A tyrosine on one helix of RuvC, the Holliday junction nuclease from Actinomycetota, is the landmark of this site, and the starting 63-residue minibinder surrounds it with its N-terminal loop and first and third helices. All structures and binding effects described here are predictions, with no measurements behind them.

Target sequence: MSGHRVVGLDLSMTATGVALWDGTTVTVKLKGTGDQRLIGLRDALAYMVDGSELAVIEDMPARLQANAAKAVGFVHGTVRTLLLDLRVPYAAVSPATLKAYATGKGNADKTAMAIAALKRAGLEFGDDNECDAWWLRMAGLDWLGRPEFSLPAAQRDRLIKATWPVPKGNPS

Starting binder: MRRPTEEEKPEFYEFLREAKRLKREYKRLTGGKIDPEGFYRFLKKNAPKYPLWMIDFVIKNNL

The two are predicted to dock like this:
Amino acid sequence: MSGHRVVGLDLSMTATGVALWDGTTVTVKLKGTGDQRLIGLRDALAYMVDGSELAVIEDMPARLQANAAKAVGFVHGTVRTLLLDLRVPYAAVSPATLKAYATGKGNADKTAMAIAALKRAGLEFGDDNECDAWWLRMAGLDWLGRPEFSLPAAQRDRLIKATWPVPKGNPS
Amino acid sequence: MRRPTEEEKPEFYEFLREAKRLKREYKRLTGGKIDPEGFYRFLKKNAPKYPLWMIDFVIKNNL
């Protein structure tokens, strides 16, 4: 349990996947509409991410419709601000990078991501949000030199495309 | 509601894992339906060692 304190976060306004330090995954589902959900999300995630060595979030998709881009931006702004307030270092990993890491294909669909998790770790998830959060955590662990299973070198090398922070406890 | 301290974090994560297991059991007992009030009482009964704020957290966030 006390290995690397890495969390994975698959962010959304309505259903955020979280992979905790011990590999447990949960989905935070907030009720209601509008920006009040941002406060609820911030508060729930604070419980889960405080004290983490590294948080790995899925970055915004490269192309979104205008209204979707705004909502995603609000969520990411809220969560990145929280992580900064808590002094939790974080990396943002693009969807394509995560998919290439997990499956070898940057355009993998949700089924392929779930099959890869089942194949590599024998795990199934309650929803796609938890699966993606788990893969984000696996990427973070692998970056820190603590992968939980083997992946082809070509897949592991995909992590270089993300910008990774200096680990907590070693400020520069 | 306060956040878990560093010392409470392992117990909090343990509870989240146990609550996930108990949610599956509650679904089995209720024919697949999760009502928040009923699940709250189920957690209080079946996980009595955990503080009520942890149960509140699970229910509030629909975990």

That tyrosine is Tyr47. Nearby, the target offers hydrophobic surface at Leu20, Trp21, Val26, Val28 and Met48, and acidic side chains at Asp22, Asp50 and Glu130. Each round makes substitutions in the parent sequence, meaning the best binder so far, and is judged against it.

## Round 1: F12Y, L16F, F57Y

With F12Y, L16F and F57Y, the binder greatly underperforms in silico and has no reliable placement. In the parent sequence, Phe12 and Phe57 both rest against target Tyr47, while Leu16 grazes target Leu20. Extra bulk and hydroxyl groups may crowd this face, but no single substitution can be blamed.

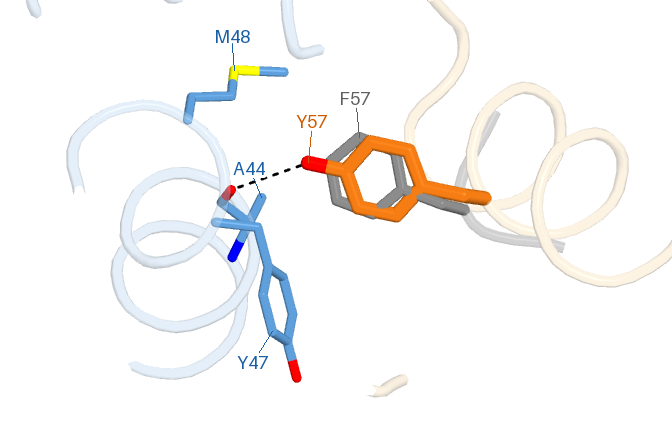
F57Y beside target Ala44, Tyr47 and Met48, with the old side chain gray, the new one orange and target residues blue. Only one of the repeated predictions is pictured each time, with dashes for its possible hydrogen bonds; the text goes by what most predictions agree on, which may be fewer bonds.

## Round 2: Y13F, N62L

Y13F and N62L give a better predicted binder, and both are carried forward. Binder residue 13 loses its hydrogen bond to the backbone of target Met48 but now packs against that residue, keeping Leu20 and Trp21. Binder residue 62 moves from target Lys29 to Val26 and Val28, taking over from binder Leu63. Both changes plausibly suit these nonpolar surfaces, though their shares of the gain are unknown.

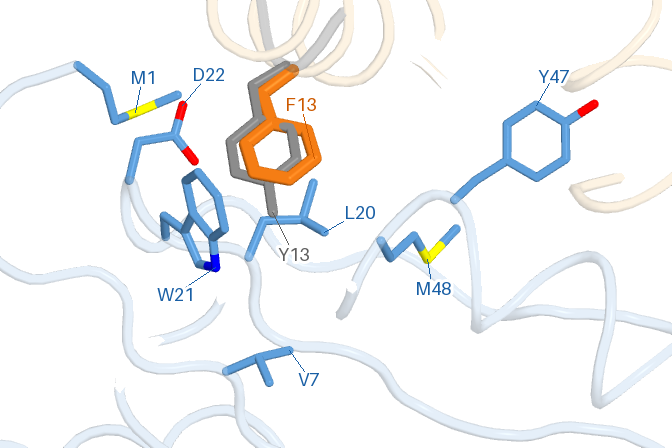
Y13F among target Leu20, Trp21, Asp22, Tyr47 and Met48.

## Round 3: M1E, K20H

The modelled interface deteriorates sharply with M1E and K20H. Binder Glu1 trades packing along the target helix for a hydrogen bond to Tyr47. Binder Lys20 hydrogen-bonds to target Thr25 and forms a salt bridge with Glu130, whereas the shorter, mostly neutral histidine manages only a hydrogen bond to Glu130. Either loss could matter.

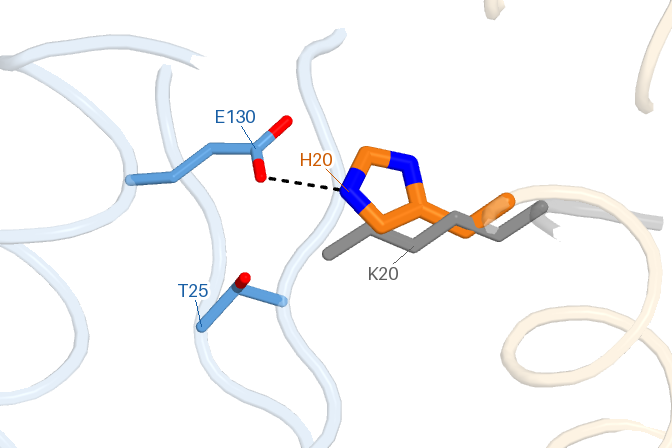
K20H with target Thr25 and Glu130.

## Round 4: K9W, K20E

Pairing K9W with K20E makes a much poorer predicted binder. Binder Trp9 still touches target Trp21 but lacks the lysine's hydrogen bonds to the target backbone at Tyr47 and Asp50. Binder Glu20 lets go of target Thr25 and puts a negative charge beside Glu130, probably turning attraction into repulsion.

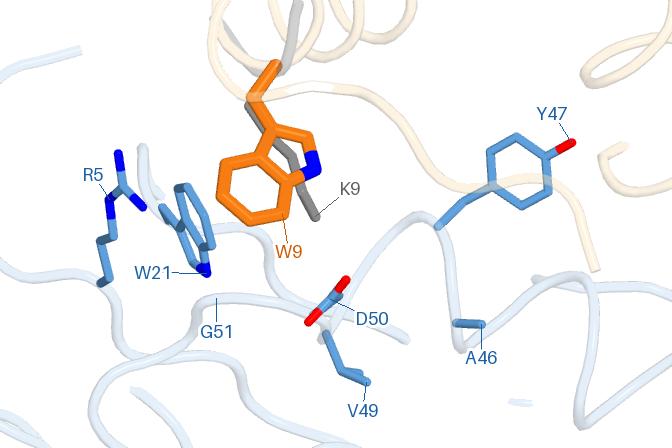
K9W near target Arg5, Trp21, Tyr47 and Asp50.

## Round 5: R17V, L62E

The R17V, L62E variant underperforms by a wide margin in silico, and its position on the target is uncertain. Valine cannot reproduce the salt bridge from binder Arg17 to target Asp22. Glutamate, which is costly to remove from water, seems an unlikely partner for target Val26 and Val28.

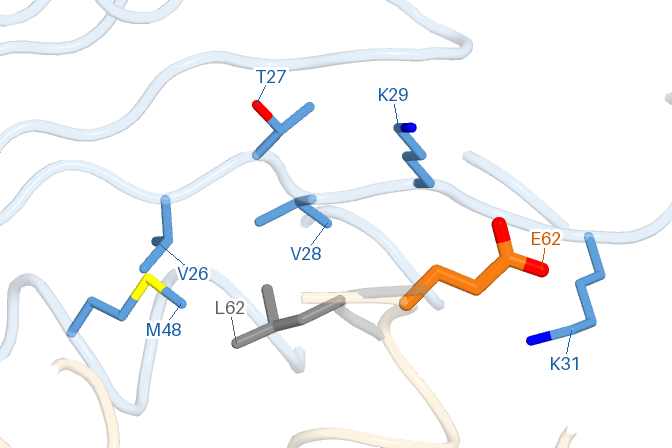
L62E laid onto the earlier design's pose, near target Val26, Val28 and Lys29.

## Round 6: L62S

L62S alone yields a poorer predicted binder. Serine leaves target Val26 and Val28 to hydrogen-bond with the backbone of Lys29, and binder Leu63 returns to the valines. That exchange apparently fails to compensate, which argues that leucine at binder position 62 is useful in itself.

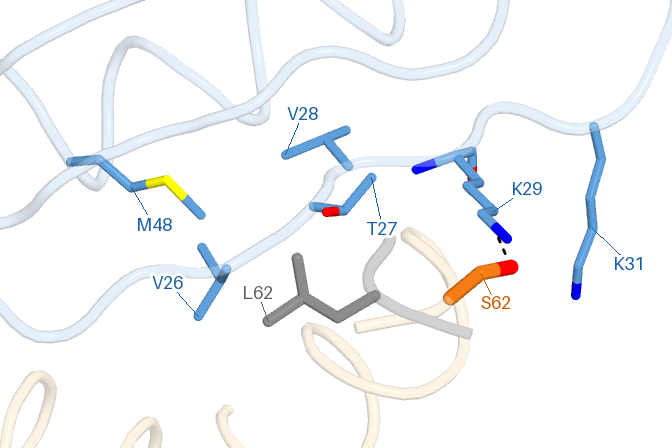
L62S alongside target Val26, Val28, Lys29 and Met48.

## Round 7: F57Y

F57Y performs about level with the parent sequence in silico and is not kept. The ring retains target Ala44, Tyr47 and Met48, and a new hydrogen bond to the Ala44 backbone brings no evident benefit. This suggests that the loss in round 1 involves F12Y or L16F, although the parent sequence differs.

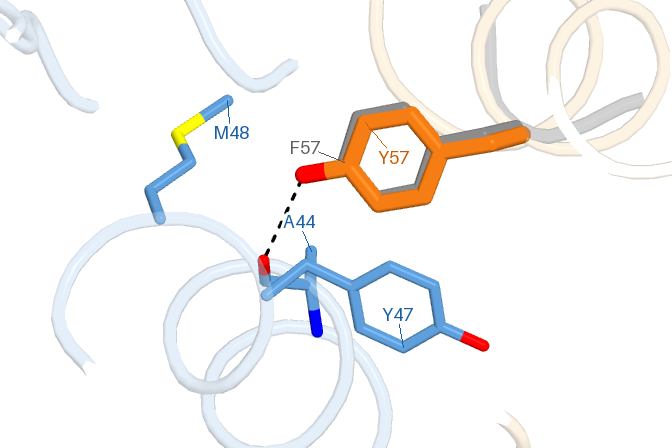
F57Y against target Ala44, Tyr47 and Met48.

## Round 8: P4F, F13M, L62W

Under P4F, F13M and L62W, the modelled interface deteriorates badly. Binder residue 4 stays on target Tyr47, but neighboring loop contacts fall away. Binder Met13 keeps only target Trp21 from the patch that phenylalanine covers, and binder Trp62 leaves the valines for target Lys29 and Lys31. Shape seems to matter as well as hydrophobicity.

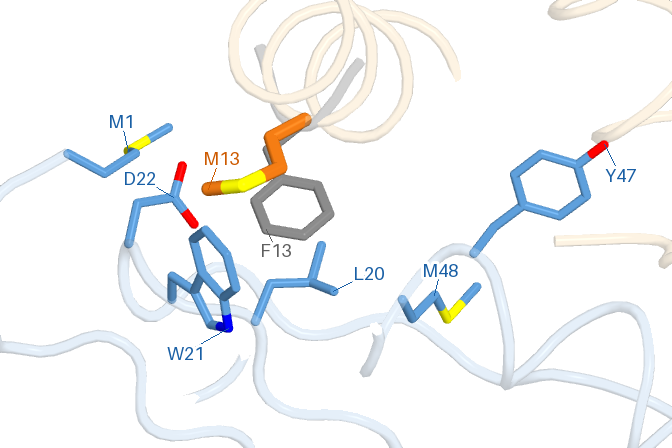
F13M with target Met1, Leu20, Trp21 and Met48.

## Round 9: K9F, L62N

K9F plus L62N produces a far poorer predicted binder, with no dependable bound arrangement. Phenylalanine has no side-chain donor to replace the hydrogen bonds from binder Lys9 to the target backbone. Restoring binder Asn62 also removes the leucine that covers target Val26 and Val28, so both may contribute.

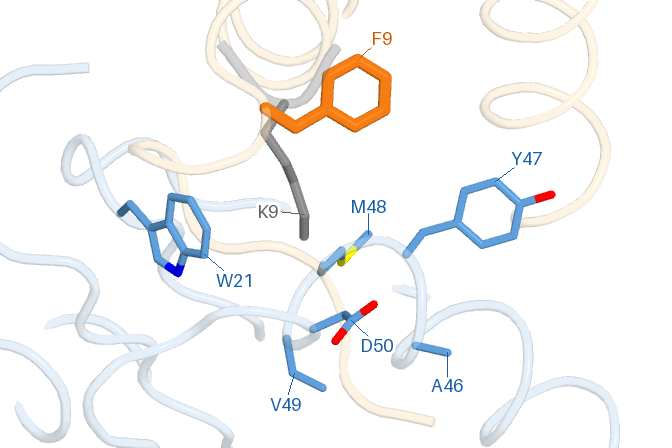
K9F laid onto the earlier design's pose, beside target Trp21, Tyr47 and Asp50.

## Round 10: F13W, R17Q, F57I

Together, F13W, R17Q and F57I underperform heavily in silico, leaving the new contacts unresolved. Tryptophan may be too large for the space by target Leu20 and Trp21, glutamine lacks the charge to pair with Asp22, and isoleucine offers Tyr47 no ring. These possibilities cannot be separated here.

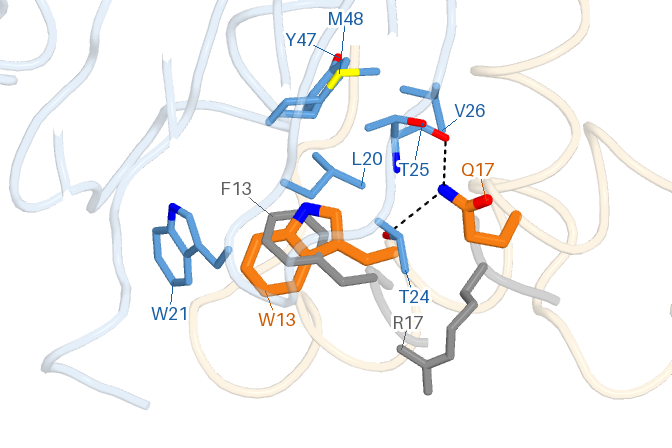
F13W and R17Q near target Leu20, Trp21, Thr24 and Met48.

## Round 11: K9D, F12I

The modelled interface deteriorates severely after K9D and F12I. The binder adopts a different pose, in which neither new residue holds a lasting contact. Aspartate could be repelled by target Asp50 in the original arrangement, and isoleucine may not reach target Tyr47 as binder Phe12 does.

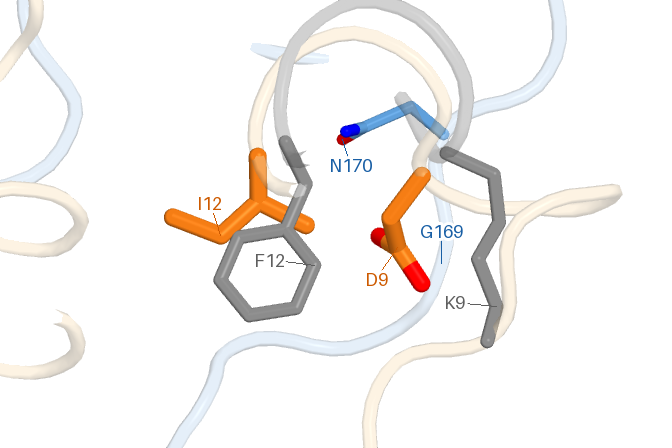
K9D and F12I, with the old binder laid onto the new pose and target Gly169 and Asn170 drawn.

## Round 12: R3L, L16I, N61R

R3L, L16I and N61R leave predicted binding essentially unchanged, so the parent sequence stands. Binder Leu3 gives up a salt bridge to target Asp50, while binder Lys9 gains one. Binder Ile16 stays against target Leu20, and binder Arg61 adds a salt bridge to target Asp43 while preserving the backbone hydrogen bond with Lys29. Some packing against target Thr24 and Thr25 disappears, so gains and losses may cancel.

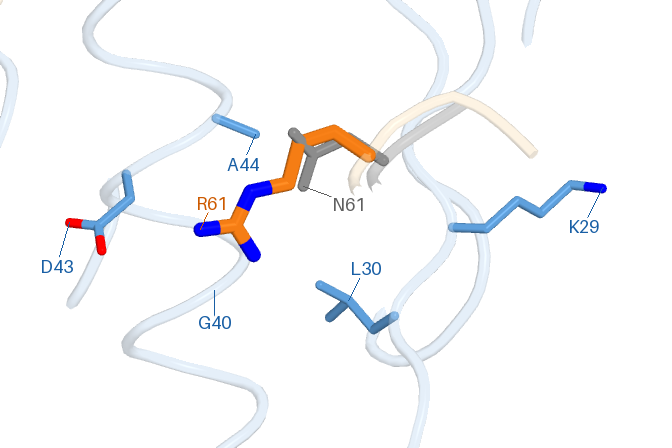
N61R with target Lys29, Asp43 and Ala44.

## Round 13: R3L

On its own, R3L outperforms the parent sequence in silico and is carried forward. Leucine keeps the contacts with target Ala46 and Tyr47 and lies against Asp50 without the former salt bridge. Exposed ion pairs often contribute little, so compact nonpolar packing may be worth more here. By implication, L16I, N61R or both offset this benefit in round 12.

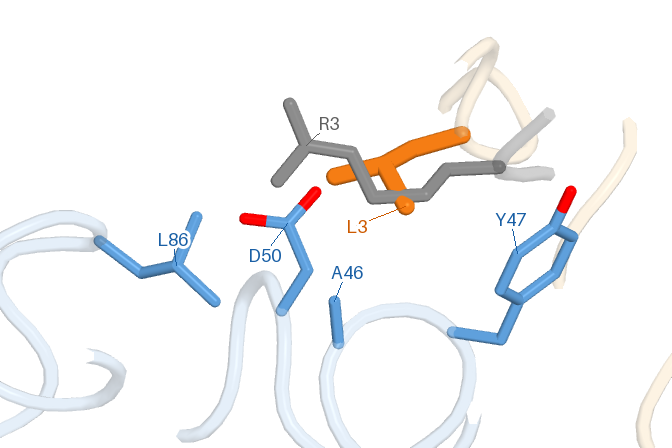
R3L beside target Ala46, Tyr47, Asp50 and Leu86.

## Round 14: W53M

W53M makes a much poorer predicted binder. Binder Trp53 leans on target Tyr47, whereas methionine finds no consistent partner, and binder Leu16 also loses touch with target Met48. A flexible chain probably cannot supply the broad, rigid surface of an aromatic ring.

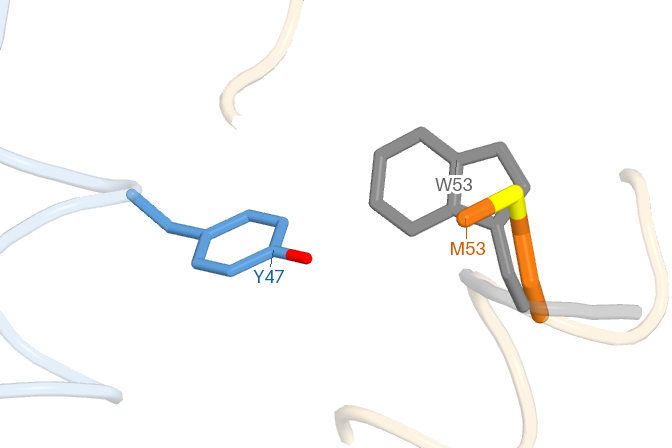
W53M next to target Tyr47.

## Round 15: K9Y, F13L, L62V

The combination of K9Y, F13L and L62V strongly underperforms in silico and cannot be placed with confidence. It removes the charge with which binder Lys9 pairs with target Asp50. It also shrinks binder residues 13 and 62, which may leave target Leu20, Trp21 and the two valines less well covered.

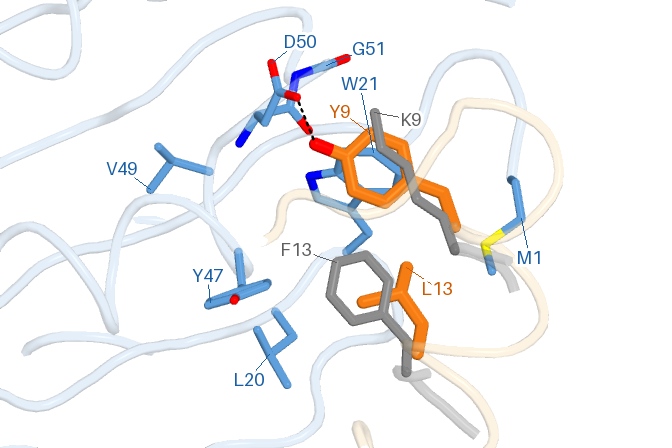
K9Y and F13L near target Leu20, Trp21, Tyr47 and Asp50.

## Round 16: P4L, K44E, W53Y

The modelled interface improves with P4L, K44E and W53Y, and all three enter the parent sequence. Binder Leu4 and Tyr53 both maintain packing with target Tyr47, while binder residue 44 has no stable target contact before or after. The binder's loop rearranges: Met1 and Leu3 leave target Tyr47, Met1 reaches target Arg42 and Leu82, and binder Arg2 gains a hydrogen bond to the tyrosine. This repacking may explain the gain, but no substitution is isolated.

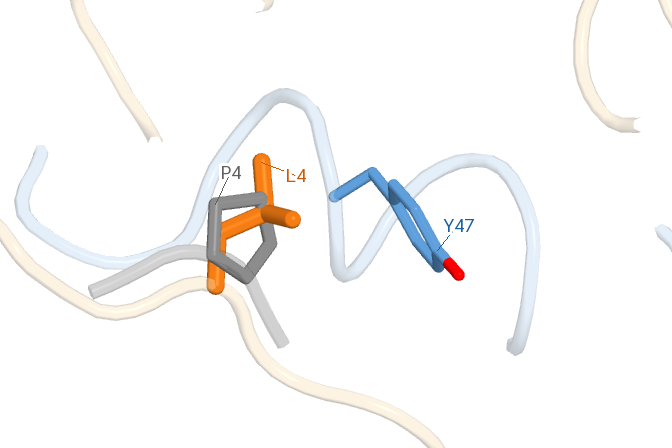
P4L next to target Tyr47.

## Round 17: R2Y, L62V

R2Y with L62V gives a poorer predicted binder. Binder Tyr2 touches target Tyr47 without arginine's hydrogen bond. Binder Val62 appears too short for target Val26 and Val28, and only brushes Thr27 and Met48. Binder Phe13 and Tyr53 also lose their contacts with target Met48 and Tyr47, respectively.

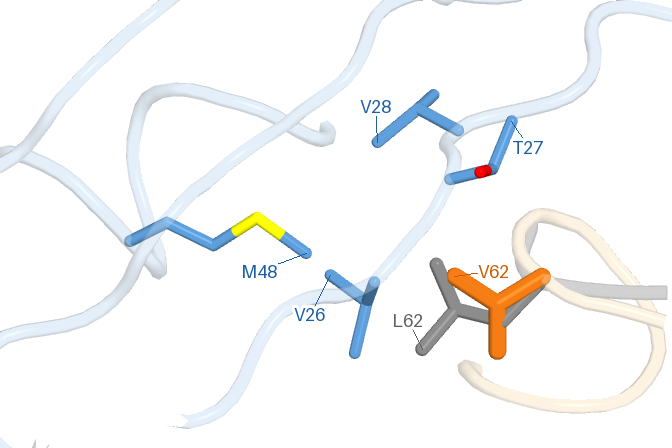
L62V with target Val26, Thr27, Val28 and Met48.

## Round 18: R2K

R2K roughly matches the parent sequence in silico and is not adopted. Lysine still lies against target Tyr47, although the hydrogen bond goes, as does binder Tyr53's contact there. Since both losses are tolerated, L62V becomes the likelier cause of the decline in round 17.

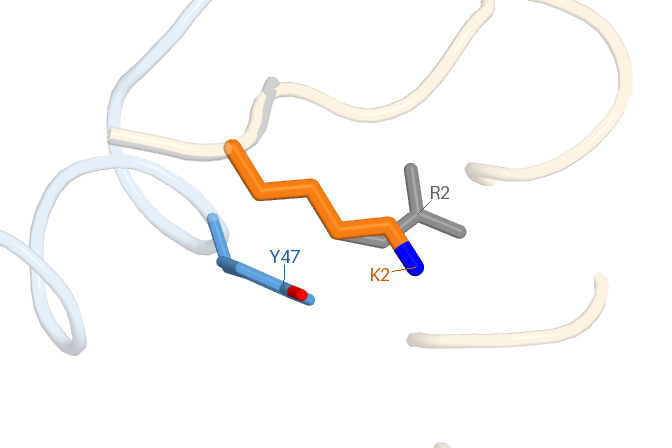
R2K beside target Tyr47.

## Round 19: L4R, F57W

With L4R and F57W, the modelled interface deteriorates steeply. Both positions lose target Tyr47: binder Arg4 has no persistent partner, and binder Trp57 sits on target Ala44 and Met48. Binder Met1 also comes away from target Arg42, Ala46 and Leu82. Disrupted packing around the tyrosine is a plausible cause.

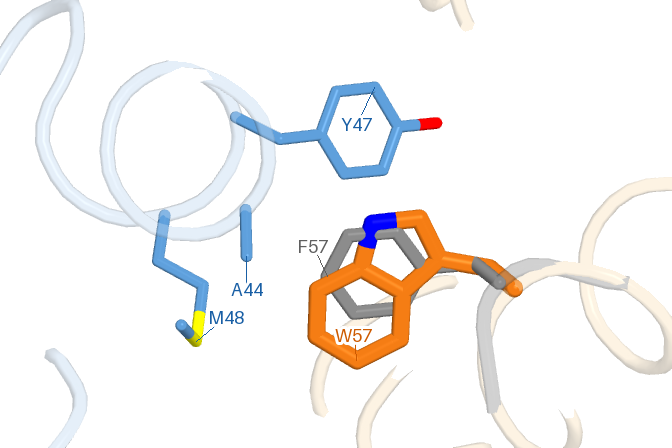
F57W among target Ala44, Tyr47 and Met48.

## What the target wants from a binder

The best design is the one from round 16, carrying R3L, P4L, Y13F, K44E, W53Y and N62L. It far outperforms the starting binder in silico, and its interface is predicted with confidence.

Final binder: MRLLTEEEKPEFFEFLREAKRLKREYKRLTGGKIDPEGFYRFLEKNAPKYPLYMIDFVIKNLL

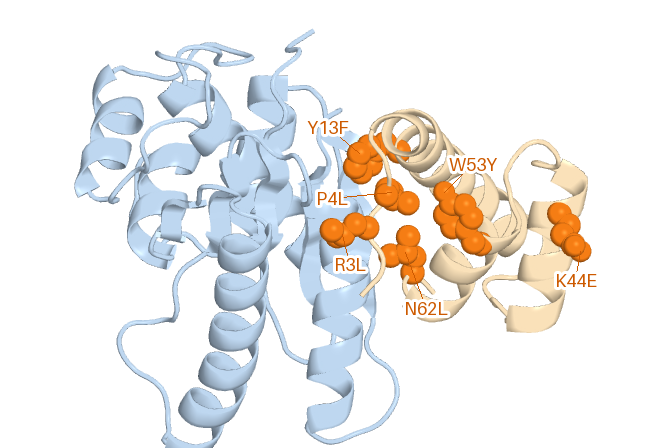
The final complex, with the target pale blue, the binder pale orange and side chains that differ from the start as orange spheres.

The predictions favor enclosing target Tyr47 with binder Leu4 and aromatic rings at positions 12, 53 and 57. Position 53 accepts tryptophan or tyrosine, and 57 accepts phenylalanine or tyrosine. Binder Met1 and Leu3 extend the nonpolar cover around target Ala46. Phenylalanine at 13 suits target Leu20, Trp21 and Met48, and leucine at 62 suits target Val26 and Val28. The leucines at 3 and 62 and the ring at 53 have the most direct support, from single substitutions.

Around that core, the predictions favor keeping binder Lys9, Arg17 and Lys20 opposite target Asp50, Asp22 and Glu130, respectively, although these positions are only ever changed alongside others. They argue against acids facing those target acids, polar or differently sized residues at 62, methionine at 53, and combinations that pull several side chains away from Tyr47. An added hydrogen bond or salt bridge does not by itself promise a better predicted binder.